# Antibody Fv changes against a bacterial DUF3363 domain-containing protein

Target, the DUF3363 domain-containing protein: MALRPCNRELAQAAKDIAADTGLAHRPVADGQRVAGIYRRSVMLASGRYTMLDDGMGFSLVPWKPVIEQRLGQQLAATVRGGGVSWEIGRQRGPAVG

Starting Fv, numbered sequentially along each chain: VH: QVQLQQSGADLVRPGASVKLSCTASGFTVAYNLMHWVKQRPEQGLEWIGRINPKKGKIKYAPKFQDKATLTADTSSNTAYLQLSSLTSEDTAVYYCGRGLDITSWGQGTTLTVSS VL: DIVMTQSQKLMSTSVGDRVSITCKASQIAEYDVAWYQQKPGQSPKPLIYLARMRSTGVPDRFTGSGSGTDFTLTINNVQSDDLADYFCLQVMGRIPTFGAGTKLELK

This is the structural model for those sequences.
């Protein structure tokens, strides 16, 4: 596994998204639970990341296949040790079009 | 409940400046993207710009770079659009909006520029 | 800037019909497209965000589809209350841009 390449690449992706959208980047601390609308994913050399938009800012969280079909839904995850635990359960937000 | 209350209709002369207001309730403008949008009859909707008040970041559409100035007053929870050197082309309804997808809209302010 | 093109300026329909309103982006917008309904004298009302997600309170007869450059708003079982202008918006680029709008009217 890449040791810490995601720190620089992830930080640059966050800066680019902030500049593109005007949203503030909200860095995710180890063990922190974050929530928001799954707005898009970003493919980095270190892996695929999920943009969660909580209306006041955004967080970048490691992507996992379990959320593949949940674009646009309100999701929550906990990031720990470079891994992620997605809260899977009920459908949230507007009905799928 | 999120609401955006805009200032009332205004009639101004060419060459003047005007400052339109948009007061939020149900959320804090300091922590939200606030947009301004222009609508002329038969011309559709034109994005003017956005402000992120906490970060102090402002983005303008190129067409409005020298026409519009966006500010915010976090103590009054109000966003402002100032338009300068008014011409008849500035006659329009102006909306404020909140969020990346502009999910909440004010009721609009009609500005008429007339000699 | 990404140009959003709504090729139909005016569409005539009947109550009960199914109508599809299209919007084409000049550059890839992925899913970052929203749709709005606007009636005379009113502000735009959000219908769809992220190309496919209905905004709160929007009836399920409104559906959004598409990704990339081609986007569609579909209204099933058109009601008289649906007669309005419809606009797309892209928020993929640094400069959000609207389509010119499509007016939906009764035959």

All structures and effects came from comparing computational predictions, not from measurements.

## VH R50K, K55V and VL Y31V, R54I

These changes weakened the modelled interaction relative to the starting design, which remained the running best. VH K50 preserved the arginine's backbone hydrogen bonds to target D20 and T21 but stopped packing against T21, one possible cost. The valines kept their predecessors' partners, target A24 and L71, and VL position 54 made no stable contact either way.

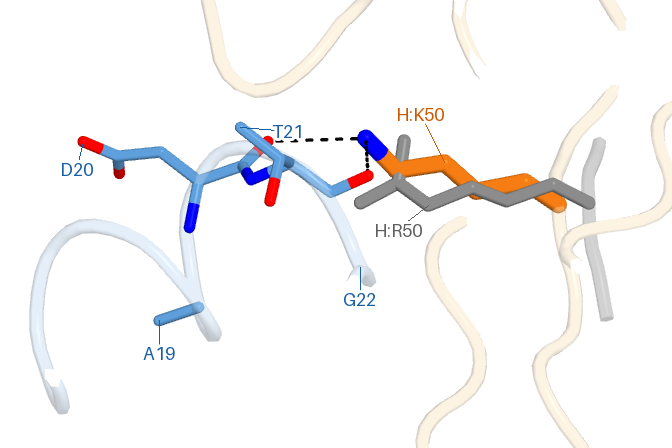
VH R50K near target A19–G22, with the old side chain gray, the new one orange and the target blue. Only one of the repeated predictions is pictured each time, with dashes for its possible hydrogen bonds; the description keeps to bonds found in a majority of the models.

## VL L50I, R54Y, S55G, R94Q

The modelled interaction became much weaker, and no reliable pose emerged. VL L50 had rested against target R39, while VL R94 had contacted target A19 and paired with D20. Glutamine cannot form that salt bridge, which may have contributed.

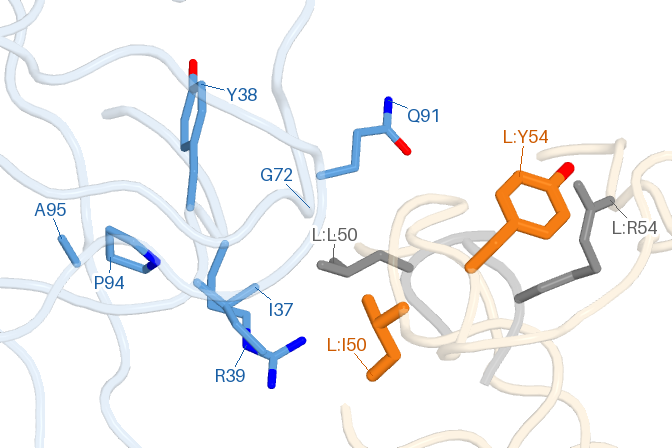
VL L50I and R54Y with target I37–R39 and G72.

## VH K57L and VL D32E

This pair strengthened the modelled interaction and became the running best. VL E32, in CDR-L1, retained the salt bridges to target R39 and R40 and added packing against R40, plausibly through its extra methylene. VH L57 grazed target G22, whereas lysine had lacked a stable partner. VL R52 also gained a hydrogen bond to the target L71 backbone. Neither change was tested alone.

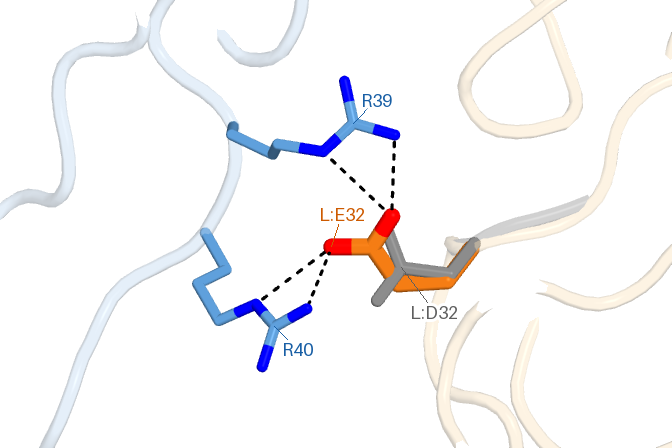
VL D32E with target R39 and R40.

## VL R52W

Tryptophan here left the modelled interaction far weaker than in the running best. The CDR-L2 arginine had donated a hydrogen bond to the target L71 backbone, whereas the indole only brushed that residue. The cost could reflect added bulk or lost charge as well as the missing bond.

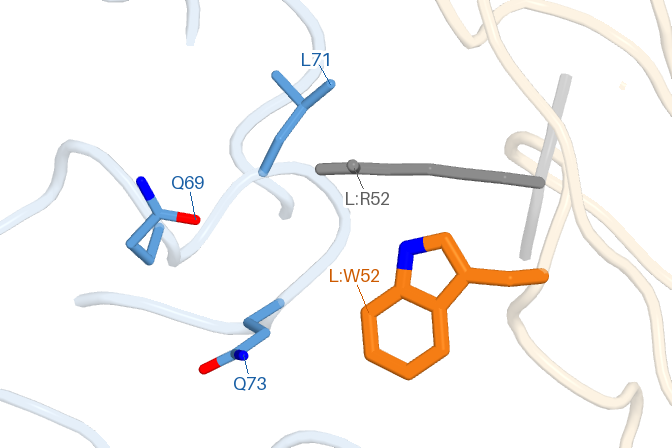
VL R52W with target Q69, L71 and Q73.

## VH L100H and VL Y49Q

A large drop in the modelled interaction followed, with no dependable pose. VH L100, in CDR-H3, had lain against target T21 and R39, a space that may suit an aliphatic chain better than a rigid ring. Framework residue VL Y49 had been in slight contact with target I37 and G72.

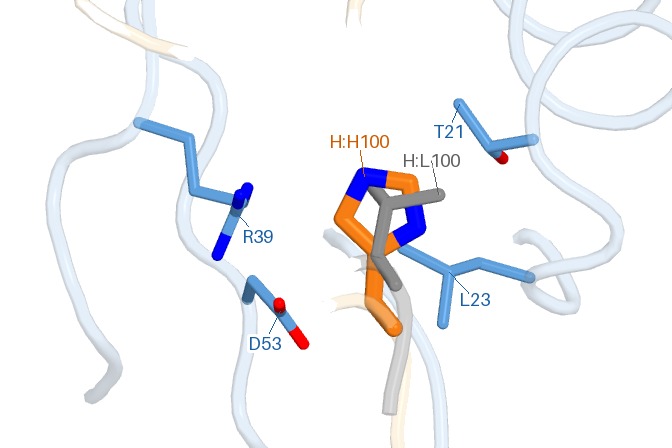
VH L100H with target T21, L23, R39 and D53.

## VH K55E and VL V91L

The modelled interaction was essentially unchanged, and the running best stood. VH E55 met target A24 as lysine had, suggesting that charge mattered little there. VL L91 still grazed target R39 but no longer R40. The VL R52 hydrogen bond disappeared, so its loss alone probably did not explain the R52W result.

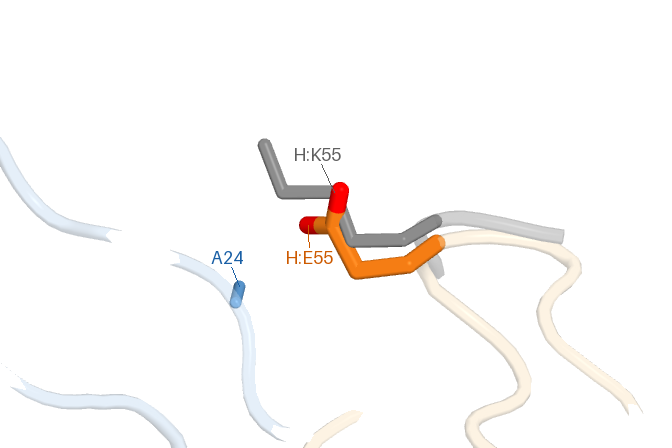
VH K55E with target A24.

## VH N32S, N52V and VL R52N, R94K

This mutant's modelled interaction was much weaker and its placement uncertain. Valine lacks the amide with which VH N52 could hydrogen-bond to the target G22 backbone. Also at stake were the VL arginines' bonds to target L71 and D20, and a glancing contact between VH N32 and target G55.

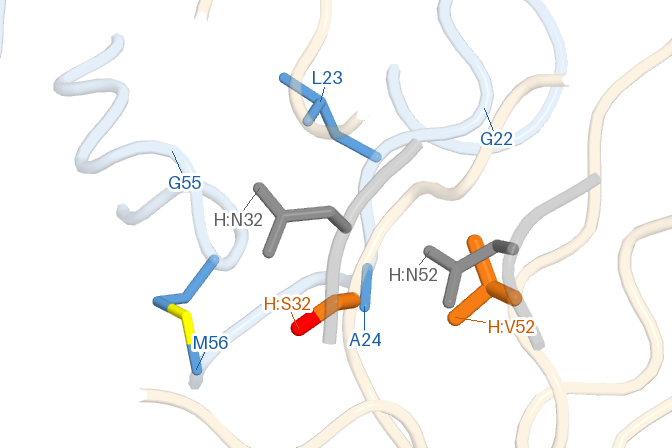
VH N52V and N32S with target G22–A24, G55 and M56.

## VH D101W and VL Y49M

Together these greatly weakened the modelled interaction, leaving no trustworthy pose. VH D101 had formed a salt bridge with target R39, which tryptophan cannot do. That seemed a likelier cause than altering the light contacts of VL Y49, although the two were not separated.

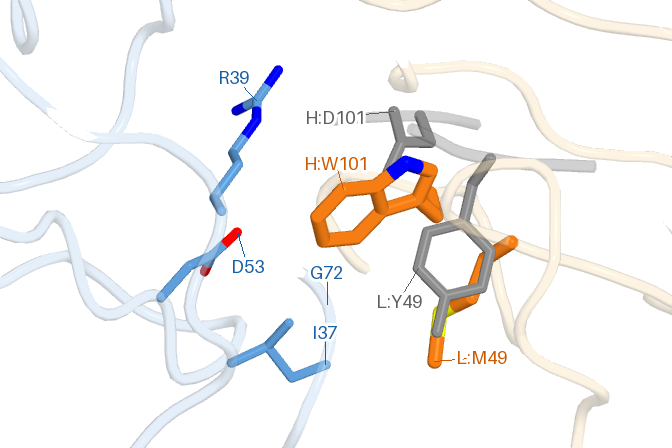
VL Y49M and VH D101W with target I37, R39, D53 and G72.

## VL Y31W, E32W

With two tryptophans, the modelled interaction weakened sharply. VL W31 stayed against target L71. VL W32 packed against target T21, R39, R40 and M51 and hydrogen-bonded to the R39 backbone, but both salt bridges were gone. VH L33 also lost target L23, and VL R52 its hydrogen bond. Broader packing apparently could not replace charge pairing.

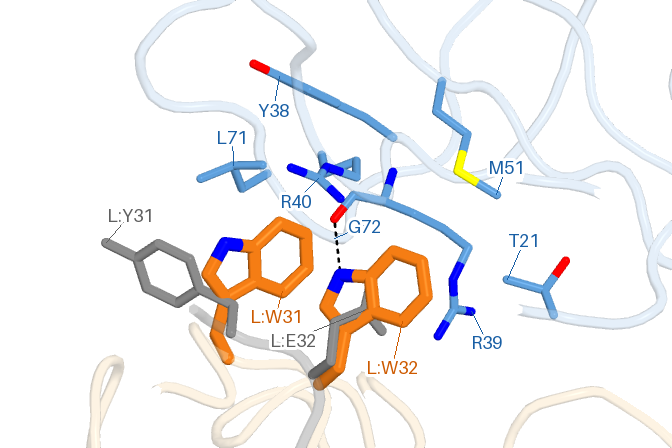
VL E32W and Y31W with target T21, R39, R40, M51 and L71.

## VL E32K

This single change made the modelled interaction far weaker, and the Fv could not be placed reliably. It substituted a positive group for the carboxylate that had bridged target R39 and R40, presumably turning attraction into repulsion.

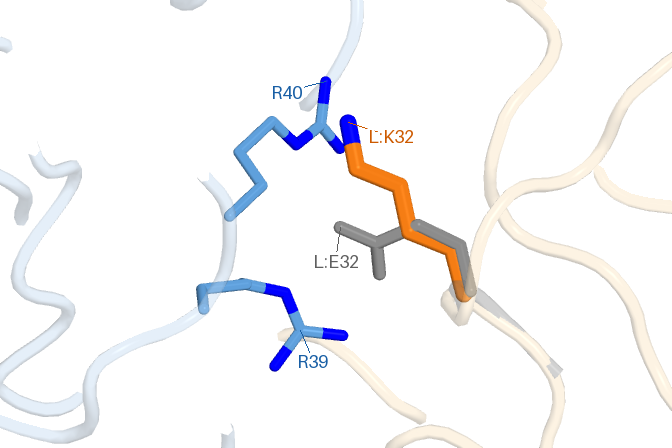
VL E32K, laid onto the earlier design's pose, with target R39 and R40.

## VH L57Q, D101E and VL Y31F, M53F

The outcome was a much weaker modelled interaction with no credible pose. The original residues had contacted target G22, R39, L71 and G72, respectively. VH D101E preserved charge and VL Y31F an aromatic ring, so altered fit may have mattered, but the earlier contacts did not single out a cause.

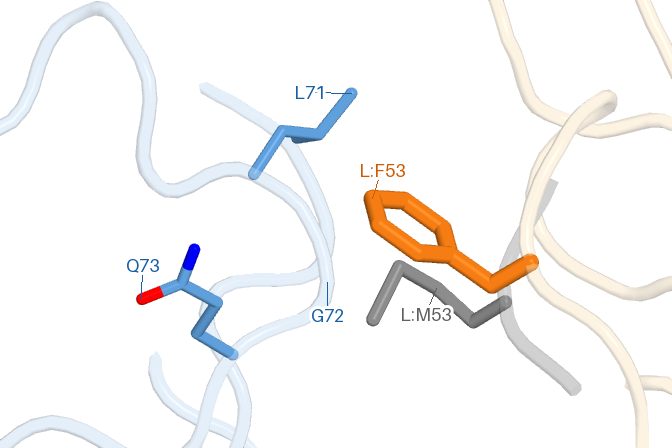
VL M53F with target L71–Q73.

## VH Y31G, N52S and VL Y49P, R94Y

The modelled interaction weakened severely, and the pose was unresolved. Glycine removed the VH ring that had covered target M56, serine shortened the partner of the target G22 backbone, and tyrosine removed the charge facing target D20. Proline may also have distorted the VL framework.

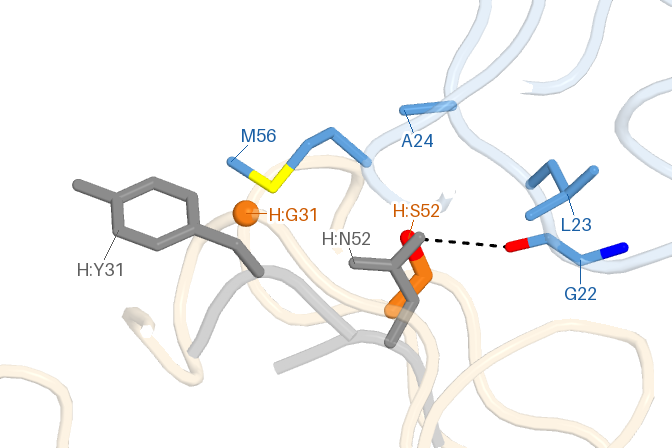
VH N52S and Y31G with target G22–A24 and M56.

## VL E32R

Arginine gave a far weaker modelled interaction and no reliable placement. Like lysine, it replaced the acidic partner of target R39 and R40 with a like charge, supporting an electrostatic explanation.

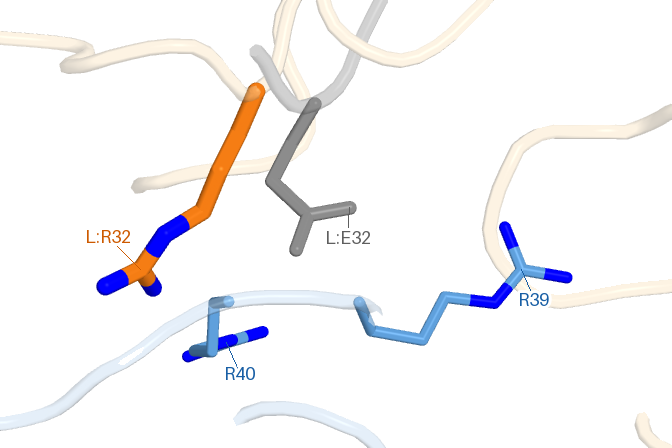
VL E32R with target R39 and R40.

## VH L33T, R50Q and VL L50Y, M92H

These changes markedly weakened the modelled interaction, with no convincing pose. VH L33 and R50 had together engaged target D20–L23, and their shorter or more polar replacements may have suited that stretch poorly. VL Y50 added bulk where leucine had met target R39, while VL M92 had only skimmed target R40.

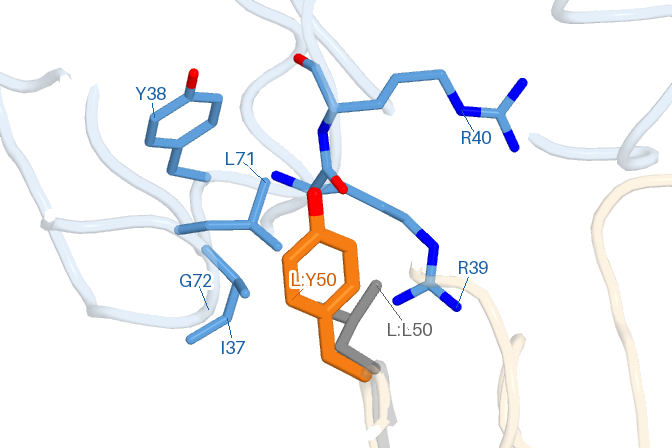
VL L50Y, laid onto the earlier design's pose, with target I37–R40, L71 and G72.

## VH N32Y

The modelled interaction grew stronger, and this mutant became the running best. Asparagine in CDR-H1 had scarcely reached target G55, whereas tyrosine packed against both G55 and M56. A flat ring can lie close to glycine's exposed backbone and against methionine's nonpolar chain, which probably explained the gain.

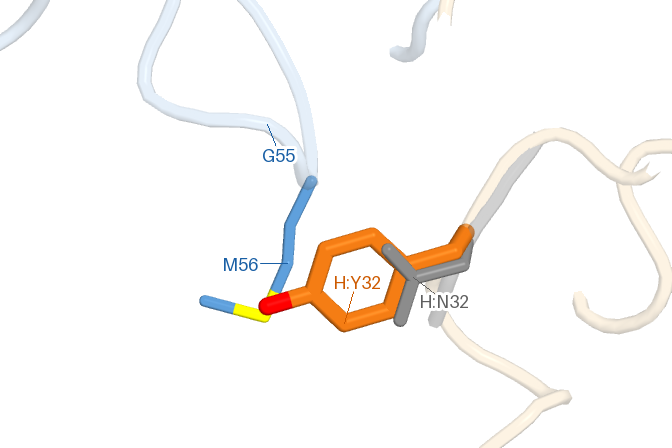
VH N32Y with target G55 and M56.

## VH P53L, K55A, L100K and VL P96S

A stronger modelled interaction made this the new running best. VH K100 kept leucine's packing against target T21 and R39, reached L23 and hydrogen-bonded to the T21 backbone, as befits an aliphatic chain with a polar tip. VH A55 still met target A24, and neither proline site made stable contact before or after. VH L57 gained target A18, while VL E32 lost packing against R40 but kept its salt bridges. No change could be credited individually.

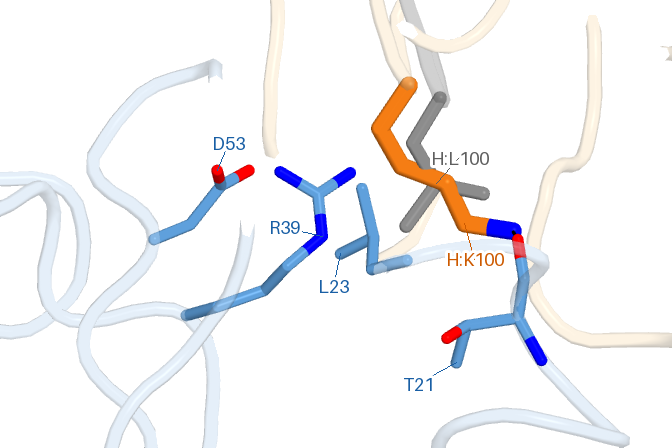
VH L100K with target T21, L23, R39 and D53.

## VH L33R and VL E32G, R54Q, R94E

The modelled interaction was much weaker than in the running best, and the Fv adopted a different pose. VH R33 paired with target D20, whereas leucine had rested on G22. VL G32 and E94 made no stable contacts, forfeiting the salt bridges to target R39, R40 and D20, and VL position 54 remained unengaged. The new ion pair apparently could not compensate.

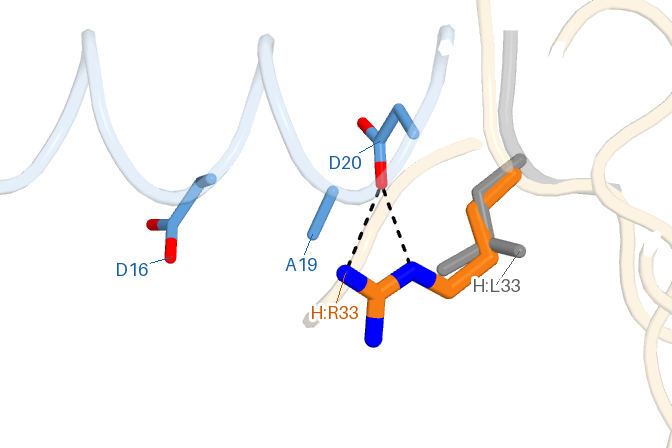
VH L33R, with the old binder laid onto the new pose, near target D16, A19 and D20.

## The best design and the target's preferences

The best design carried VH N32Y, P53L, K55A, K57L and L100K with VL D32E and P96S. Its modelled interaction was far stronger than the starting design's, and its interface was confidently predicted.

Final Fv: VH: QVQLQQSGADLVRPGASVKLSCTASGFTVAYYLMHWVKQRPEQGLEWIGRINLKAGLIKYAPKFQDKATLTADTSSNTAYLQLSSLTSEDTAVYYCGRGKDITSWGQGTTLTVSS VL: DIVMTQSQKLMSTSVGDRVSITCKASQIAEYEVAWYQQKPGQSPKPLIYLARMRSTGVPDRFTGSGSGTDFTLTINNVQSDDLADYFCLQVMGRISTFGAGTKLELK

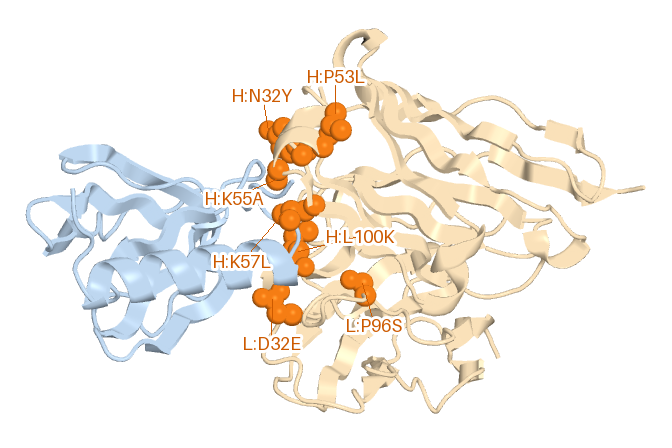
The final complex, with the target pale blue, the binder pale orange and side chains that differ from the start as orange spheres.

The predictions favored acids facing target R39 and R40, at VL 32 and VH 101, and an arginine at VL 94 facing target D20. The target D20–G22 backbone was served by hydrogen-bond donors at VH R50, N52 and K100. Tyrosines at VH 31 and 32 covered target G55 and M56. Nonpolar packing came from VH L33 and L57 near target G22, VL L50 against R39, and VL Y31, Y49 and M53 against L71, I37 and G72. VH 55 appeared tolerant.

The clearest changes to avoid, each isolated in a mutant, were a positive charge at VL 32 and tryptophan in place of VL R52. Evidence from combined changes, though less certain, also argued against trading salt bridges for bulk or shortening the side chains that bonded to the target backbone.